The target was a DUF4174 domain-containing protein from Algoriphagus.

Target sequence: MNWLIAFVFMSLFQKDCVPEDLLWKHRILIYTGEGDFSAWLSEDLAKDLTTRKLLYFQFREYKLRNSNFKEPIQSVAFLRKLELDPTVKEKWVLIGLDGGIKNSGIGTPTPAAIFRIIDAMPMRQFEIRPGDK

Starting nanobody, numbered sequentially rather than by an antibody scheme: EVQLVESGGGLVQPGGSLRLSCAASGSISSVNSAAWYRQAPGKGRELVAGIGTSRYTNYADSVKGRFTISRDNAKNTLYLQMNSLRPEDTAVYYCAFSIRPRGSSEYTPYWGQGTLVTVSS

Predicted complex (target, then binder):
């Protein structure tokens, strides 16, 4: 197959999102574990998530269980961001707009705790000043 | 101290082209990702395009196919090639770099001063 044709086909078939596709568009919470994630699924959070550009990805047993992102993802690429130690069964990471890991933790993250971390970020501070939305 | 210097803005007719540049200098330990934002009068700042340390890029829907973001890592310089410009592209354009300064463990955003692009007959 001609490399030019293969390049065009790759562009046409590049459908599954990796974390790098979200650079400067979204902050990313990645969670794996068996904890109660139901607080994240409340429709009452929709505005708070949107204003912070936050997408969450809840994994269980290496499978995506819940997200507010509507398109297909490459789950391995997201799970790799967790940098799991074999002994760790529950972990989360928070990735900033610039693609850097800004915080991480063991246990089940709450929306309030994650929002506090985001609201303290320098980039978030610029977003909430008058005239920046 | 880190400094960002933007250039390349100006007045251009609809359908025209401009190339913006933004050079980062100073006490830089590493550069992660970078972006162009714009802010029209009376409006909020919006993302135009982002680029990672590799070649991953993303664009606002309104500029896809017309604008191309690129970077020169050796010069810590970010570019925005803007083609087929429209009056609605009129804005102050800001570069942003995610930079870890020397002596810091954290990446933080640095913004340029902005460069004005006016698309008008």
């Amino acid at each position: 197959m001609n490399w030019l044709i293969a390049f065009v086909f790759m562009s046409l078939f590049q459908k599954d999102c990796v974390p790098e596709d979200l650079l400067w568009k979204h902050r990313i919470l990645i969670y794996t574990g068996e904890g109660d994630f139901s607080a994240w699924l409340s429709e009452d959070l929709a505005k708070d998530l949107t204003t912070r550009k936050l997408l969450y990805f809840q994994f269980r047993e290496y499978k995506l269980r819940n997200s507010n992102f509507k398109e297909p993802i490459q789950s391995v690429a997201f799970l790799r961001k967790l940098e799991l130690d074999p002994t760790v069964k529950e972990k989360w990471v928070l990735i900033g707009l610039d693609g850097g890991i800004k915080n991480s933790g063991i246990g089940t993250p709450t929306p309030a705790a994650i929002f506090r971390i985001i609201d303290a970020m320098p980039m978030r501070q610029f977003e909430i000043r008058p005239g920046d939305k | 101290e880190v400094q960002l210097v933007e250039s390349g803005g100006g007045l251009v007719q609809p359908g025209g082209s401009l190339r913006l540049s933004c050079a980062a200098s100073g006490s830089i330990s590493s550069v992660n990702s970078a972006a162009w934002y714009r802010q029209a009068p009376g409006k909020g700042r919006e993302l135009v395009a982002g680029i990672g340390t590799s070649r991953y890029t993303n664009y606002a829907d309104s500029v896809k196919g017309r604008f191309t973001i690129s970077r020169d890592n050796a010069k810590n310089t970010l570019y925005l090639q803007m083609n087929s410009l429209r009056p609605e592209d009129t804005a102050v354009y800001y570069c942003a770099f995610s930079i870890r300064p020397r002596g810091s463990s954290e990446y933080t955003p640095y913004w340029g001063q902005g460069t004005l692009v006016t698309v008008s007959s």

All structures and binding outcomes here were computed, not measured.

The first mutant carried aspartate in place of Asn58, a CDR2 residue that hydrogen-bonded to the backbone of target Leu23 and lay against target Lys25. The edit was predicted to be damaging, and the mutant could not be placed reliably on the target. Aspartate lacks asparagine's amide donor, which the backbone bond probably required.

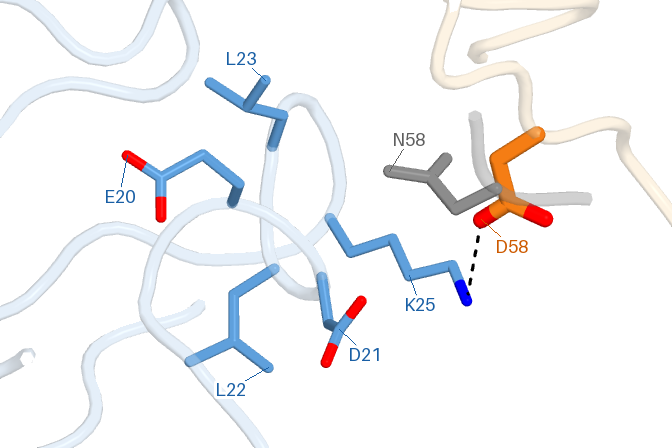
Aspartate in place of Asn58 near target Asp21, Leu23 and Lys25, with the old side chain gray, the new one orange and target residues blue. Each close-up shows one of several predicted models, with close polar atoms joined by dashes; the text follows the consensus of the predictions, so the two can differ.

Serine was tried in place of Ala96, a CDR3 residue resting against target Trp24. By the model, this mutant was much less likely to bind. No dependable binding arrangement emerged, perhaps because a hydroxyl was poorly suited to a nonpolar contact with the indole ring.

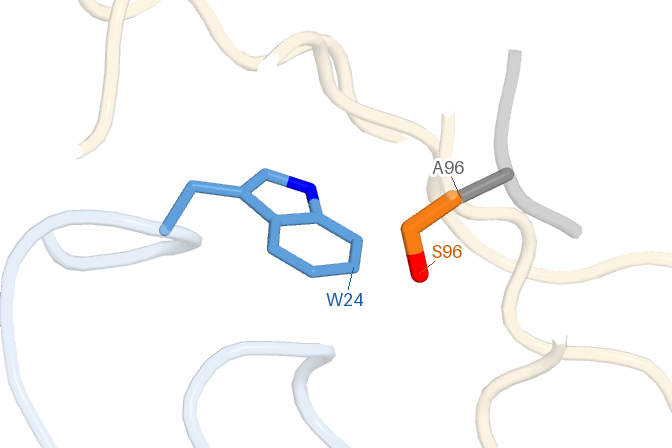
Serine in place of Ala96, beside target Trp24.

Valine in place of Ala96 altered the same contact with target Trp24. This edit was predicted to be advantageous, and the mutant became the running best. Valine kept the contact, while binder Asn58 gained a hydrogen bond to the backbone of target Asp21. The larger nonpolar side chain probably filled the space beside the ring more completely.

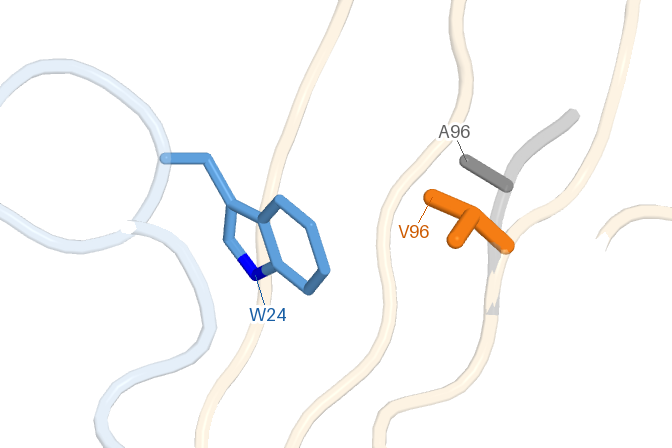
Valine in place of Ala96, beside target Trp24.

One mutant combined asparagine in place of Ser33 (CDR1) with tryptophan in place of Tyr107 (CDR3). Ser33 had lain against target Trp24 and hydrogen-bonded to it and to the target's Asp98 backbone; Tyr107 had bonded through its own backbone to target Lys102. The pair was predicted to be severely damaging. Trp107 kept the backbone bond, whereas Asn33 touched target Leu23 and Trp24 but lost the hydrogen bond to Trp24. Binder Asn32, Tyr37 and Tyr56 also lost contacts. Disturbance around Trp24 was a plausible cause, although neither edit was tested alone.

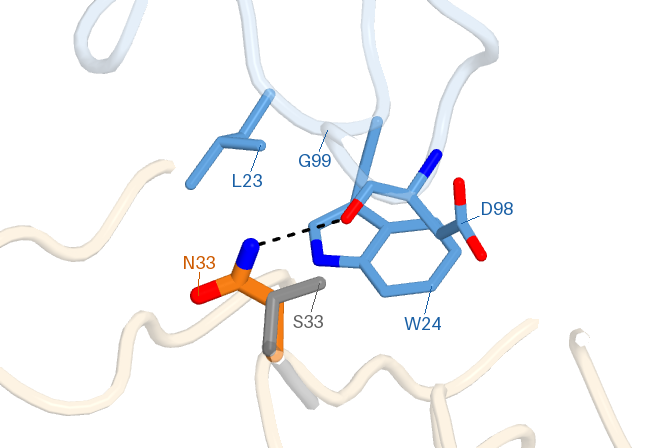
Asparagine in place of Ser33, near target Leu23, Trp24, Asp98 and Gly99.

Asparagine was introduced in place of Ser98, a CDR3 residue that sat against target Asp98 and hydrogen-bonded to it. Binding became far less likely, by the model, and the mutant's position on the target was uncertain. Asparagine can also donate hydrogen bonds, so the length and geometry of serine may have mattered as much as its polarity.

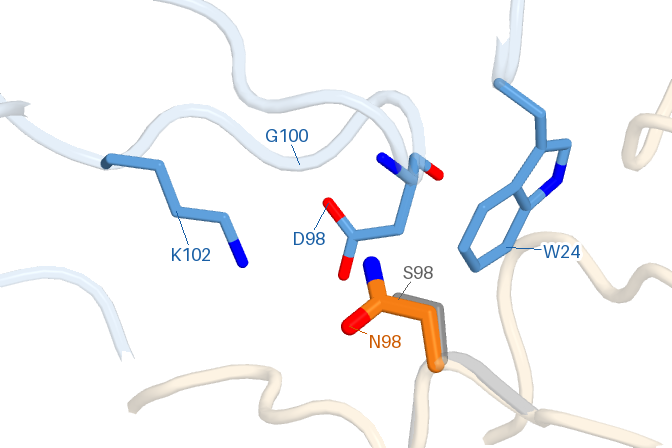
Asparagine in place of Ser98, laid onto the earlier design's pose near target Trp24, Asp98, Gly100 and Lys102.

With tyrosine in place of Ser98, the residue bonded to target Asp98 became aromatic. Heavy damage was predicted, again without a trustworthy complex. Tyrosine retained a hydroxyl but held it much farther from the backbone, on a ring that was probably too bulky for the site.

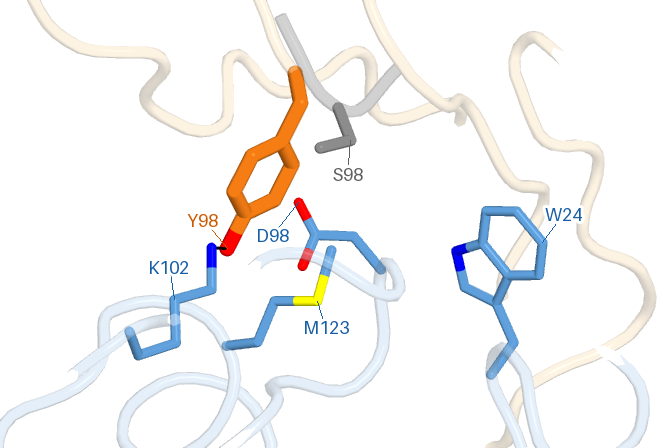
Tyrosine in place of Ser98, near target Trp24, Asp98, Lys102 and Met123.

Another mutant had tryptophan in place of Asn58, which in the running best bonded to the target backbone at Asp21 and Leu23 and touched target Lys25. The model made it much less likely to bind. Tryptophan kept only the Lys25 contact. Binder Tyr59 lost its backbone hydrogen bond to that lysine, and binder Tyr37 lost contact with target Trp24. A large ring apparently could not substitute for the amide's backbone bonds.

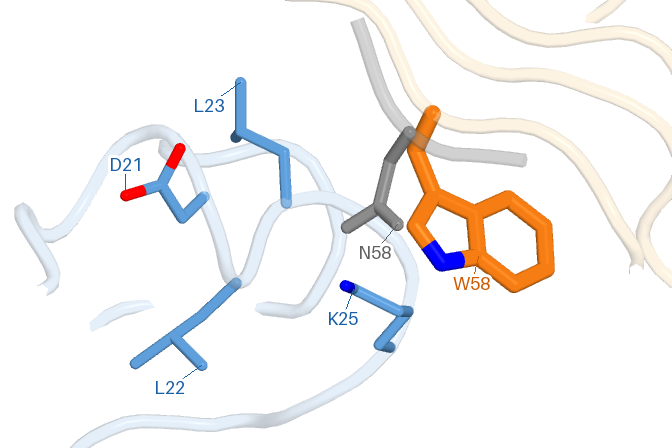
Tryptophan in place of Asn58, near target Asp21, Leu22, Leu23 and Lys25.

Arginine was placed in CDR2 in place of Gly50, which only grazed target Trp24. The edit was predicted to be highly damaging. The model found no convincing way to seat the mutant, which suggested that there was too little room here for a long, charged side chain.

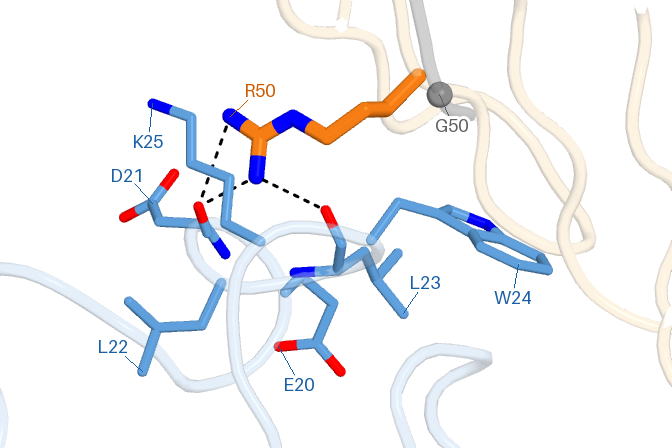
Arginine in place of Gly50, near target residues Glu20 through Lys25.

Aspartate in place of Asn58 was revisited with Val96 present, where the asparagine bonded to the target's Asp21 and Leu23 backbone. This mutant was far less likely to bind than the running best, by the model. Asp58 formed a salt bridge with target Lys25, but the backbone bonds disappeared, as did the bond from binder Tyr59 to Lys25. The charge pair evidently did not compensate for a carboxylate's inability to donate hydrogen bonds to backbone carbonyls.

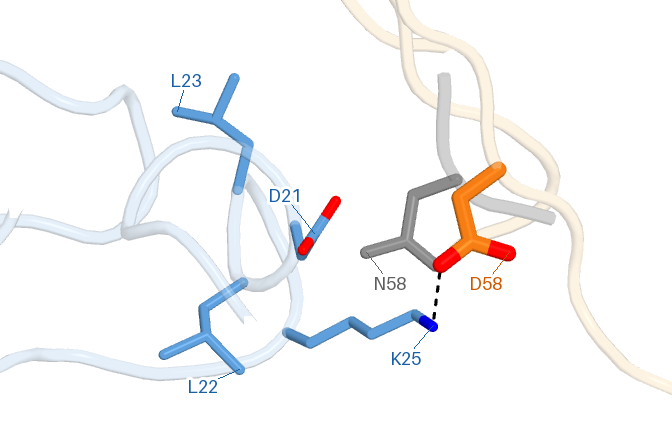
Aspartate in place of Asn58, near target Asp21, Leu22, Leu23 and Lys25.

Phenylalanine in place of Asn32 (CDR1) was paired with alanine in place of Gly52 (CDR2). Asn32 had hydrogen-bonded to the target backbone at Asp98 and Gly99, while Gly52 merely brushed target Leu23. Together the edits were predicted to be tolerated, with essentially no change, and they were not carried forward. Phe32 lay across target Asp98, Gly99 and Gly100, Ala52 remained peripheral, and binder Ser33 fitted less closely against target Trp24. The ring's contact with the glycine-rich loop may have offset the lost hydrogen bonds.

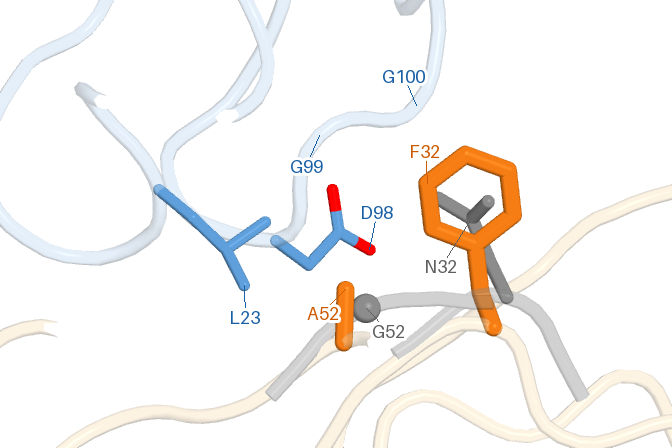
Phenylalanine in place of Asn32 and alanine in place of Gly52, near target Leu23, Asp98, Gly99 and Gly100.

Glycine in place of Ser98 removed the side chain that bonded to target Asp98. The edit was predicted to be damaging. Glycine scarcely reached target Trp24 or Asp98, and the bonds from binder Asn58 to target Asp21 and from binder Tyr59 to target Lys25 were lost. Small size alone therefore seemed insufficient, and the serine hydroxyl probably contributed directly.

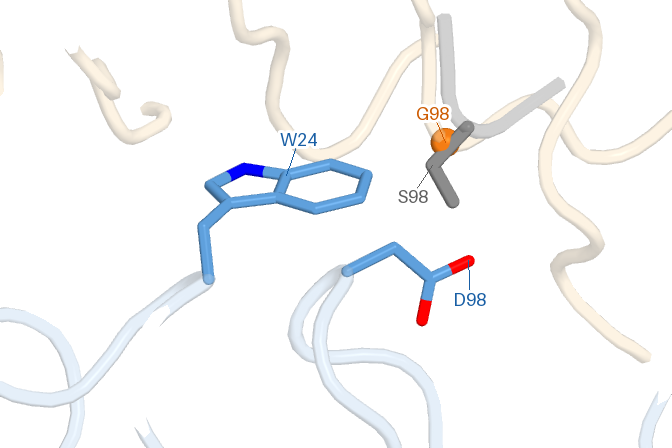
Glycine in place of Ser98, near target Trp24 and Asp98.

Isoleucine was tested in place of Pro109, a CDR3 residue in contact with target Met123. By the model, the mutant was more likely to bind, and it became the running best, retaining Val96. Ile109 touched both Met123 and Asp98 of the target. Its branched side chain probably reached farther than the proline ring while still suiting the nonpolar methionine.

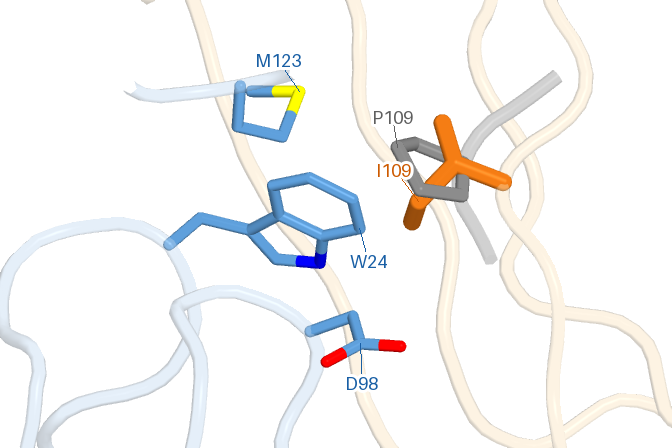
Isoleucine in place of Pro109, near target Trp24, Asp98 and Met123.

Lysine in place of Ser98 put a positive charge where serine had hydrogen-bonded to target Asp98. The prediction was of severe damage. Lysine bonded to the Asp98 backbone without forming a salt bridge, and the nanobody shifted. Its framework residues Gly42 and Lys43 gained backbone bonds to target Gly131, but its Asn32 and Ser33 lost theirs to the Asp98 backbone. As with the other larger replacements, the side chain was probably too long for the site.

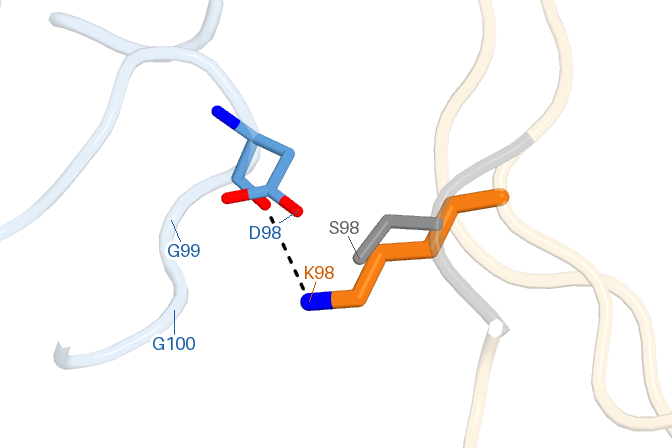
Lysine in place of Ser98, near target Asp98, Gly99 and Gly100.

Proline in place of Ser33 was combined with aspartate in place of Asn58. The serine had bonded to target Trp24 and the Asp98 backbone, and the asparagine to the target's Asp21 and Leu23 backbone. This mutant was much less likely to bind, by the model, and yielded no reliable complex. Both edits removed hydrogen-bond donors, but Asp58 had already been damaging alone, so proline's share could not be determined.

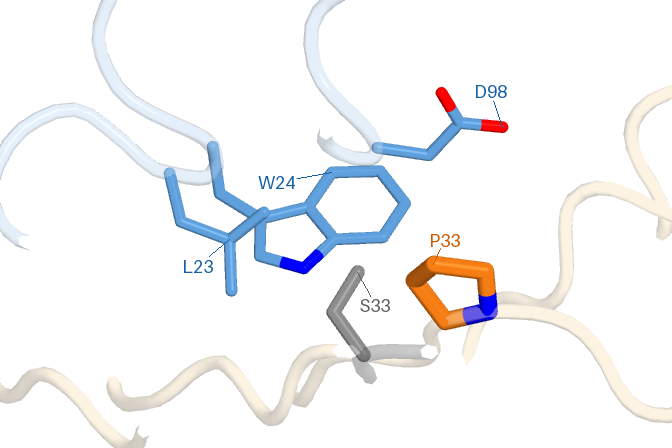
Proline in place of Ser33, near target Leu23, Trp24 and Asp98.

Threonine in place of Tyr56 (CDR2) accompanied alanine in place of Val96. The tyrosine had covered target Val18, Glu20 and Asp21, and the valine had touched target Trp24. The combination was predicted to be damaging. Thr56 reached only Asp21, while Ala96 still met Trp24. New contacts from binder Tyr107 to target Lys102 and binder Ile109 to Trp24 did not make up the difference. Both smaller side chains probably buried less surface, although undoing the earlier gain from valine might alone have explained the result.

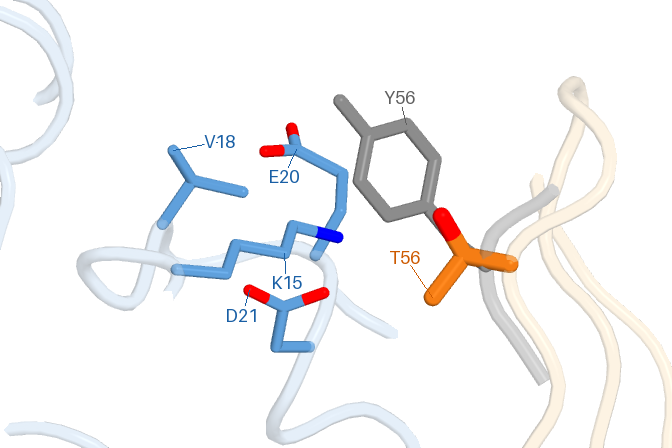
Threonine in place of Tyr56, near target Lys15, Val18, Glu20 and Asp21.

Leucine in place of Asn58 exchanged the amide bonded to the target's Asp21 and Leu23 backbone for a nonpolar group of similar size. A strongly damaging effect was predicted. Leucine lay against target Leu23 and Lys25 but made no hydrogen bonds, and the bonds from binder Ser33 to target Trp24 and binder Tyr59 to Lys25 also vanished. Together with the aspartate and tryptophan mutants, this suggested a need for the amide itself.

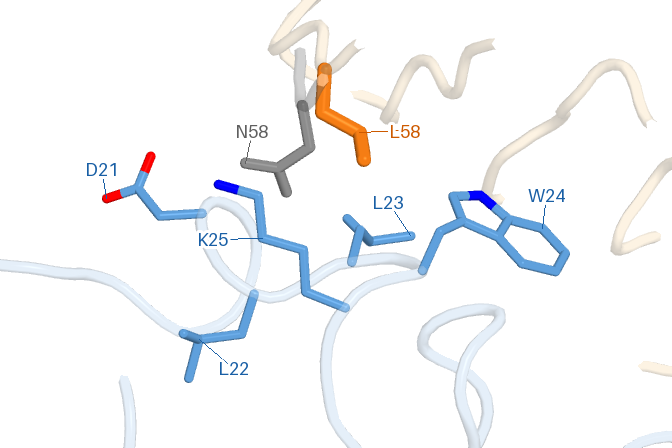
Leucine in place of Asn58, near target residues Asp21 through Lys25.

Arginine in place of Asn32 was paired with tyrosine in place of Ile109. Asn32 had bonded to the backbone of target Asp98, and Ile109 had touched target Asp98 and Met123. The pair was predicted to be advantageous and gave the new running best. Arg32 formed a salt bridge with Asp98 and touched target Gly100, although it approached the positively charged target Lys102. Tyr109 hydrogen-bonded to Asp98 and contacted target Trp24, Lys102 and Met123, while binder Tyr37 gained contact with target Phe126. Fuller engagement of Asp98 and broader aromatic packing were likely reasons, but neither edit could be credited separately.

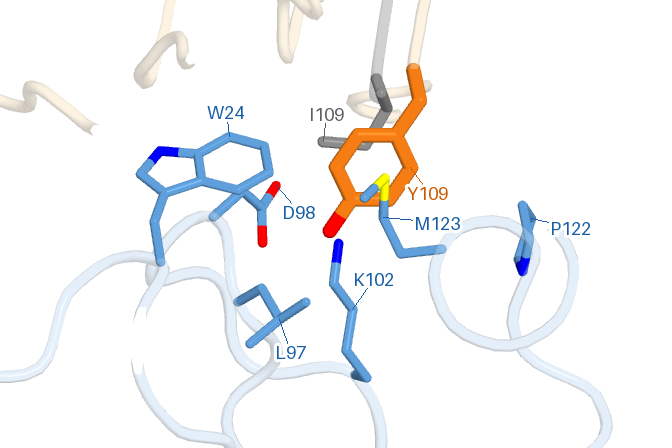
Tyrosine in place of Ile109, near target Trp24, Leu97, Asp98, Lys102, Pro122 and Met123.

The best design overall thus carried Arg32, Val96 and Tyr109. By the model, it was far more likely to bind than the starting nanobody, and its interface was predicted with confidence.

Its sequence: EVQLVESGGGLVQPGGSLRLSCAASGSISSVRSAAWYRQAPGKGRELVAGIGTSRYTNYADSVKGRFTISRDNAKNTLYLQMNSLRPEDTAVYYCVFSIRPRGSSEYTYYWGQGTLVTVSS

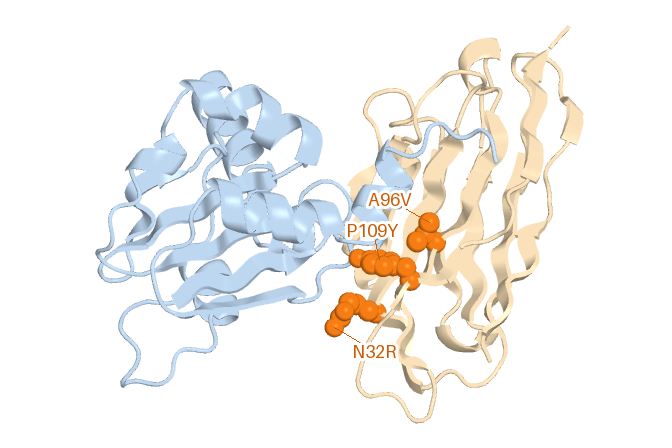
The whole final complex, with the target pale blue, the binder pale orange and side chains that differ from the start as orange spheres.

Overall, the predictions favored a binder that enclosed target Trp24 and covered target Met123 and Phe126 with nonpolar or aromatic side chains. Valine suited binder position 96, and isoleucine or, alongside Arg32, tyrosine suited position 109, with support from framework Tyr37, Leu47 and Trp111. At target Asp98, they favored the short hydroxyl of binder Ser98, while binder position 32 accommodated larger residues in paired edits. The target backbone at Asp21 and Leu23 was best served by the amide of binder Asn58, with binder Tyr59 bonding to target Lys25. Keeping binder Ser33 and Tyr56 also appeared preferable, although that evidence came only from paired edits.

The predictions disfavored serine at binder position 96, arginine at position 50, and every replacement tried at positions 58 and 98. Placing an opposite charge near target Lys25 or Asp98 did not help when it displaced a well-fitted hydrogen bond from either of those last positions.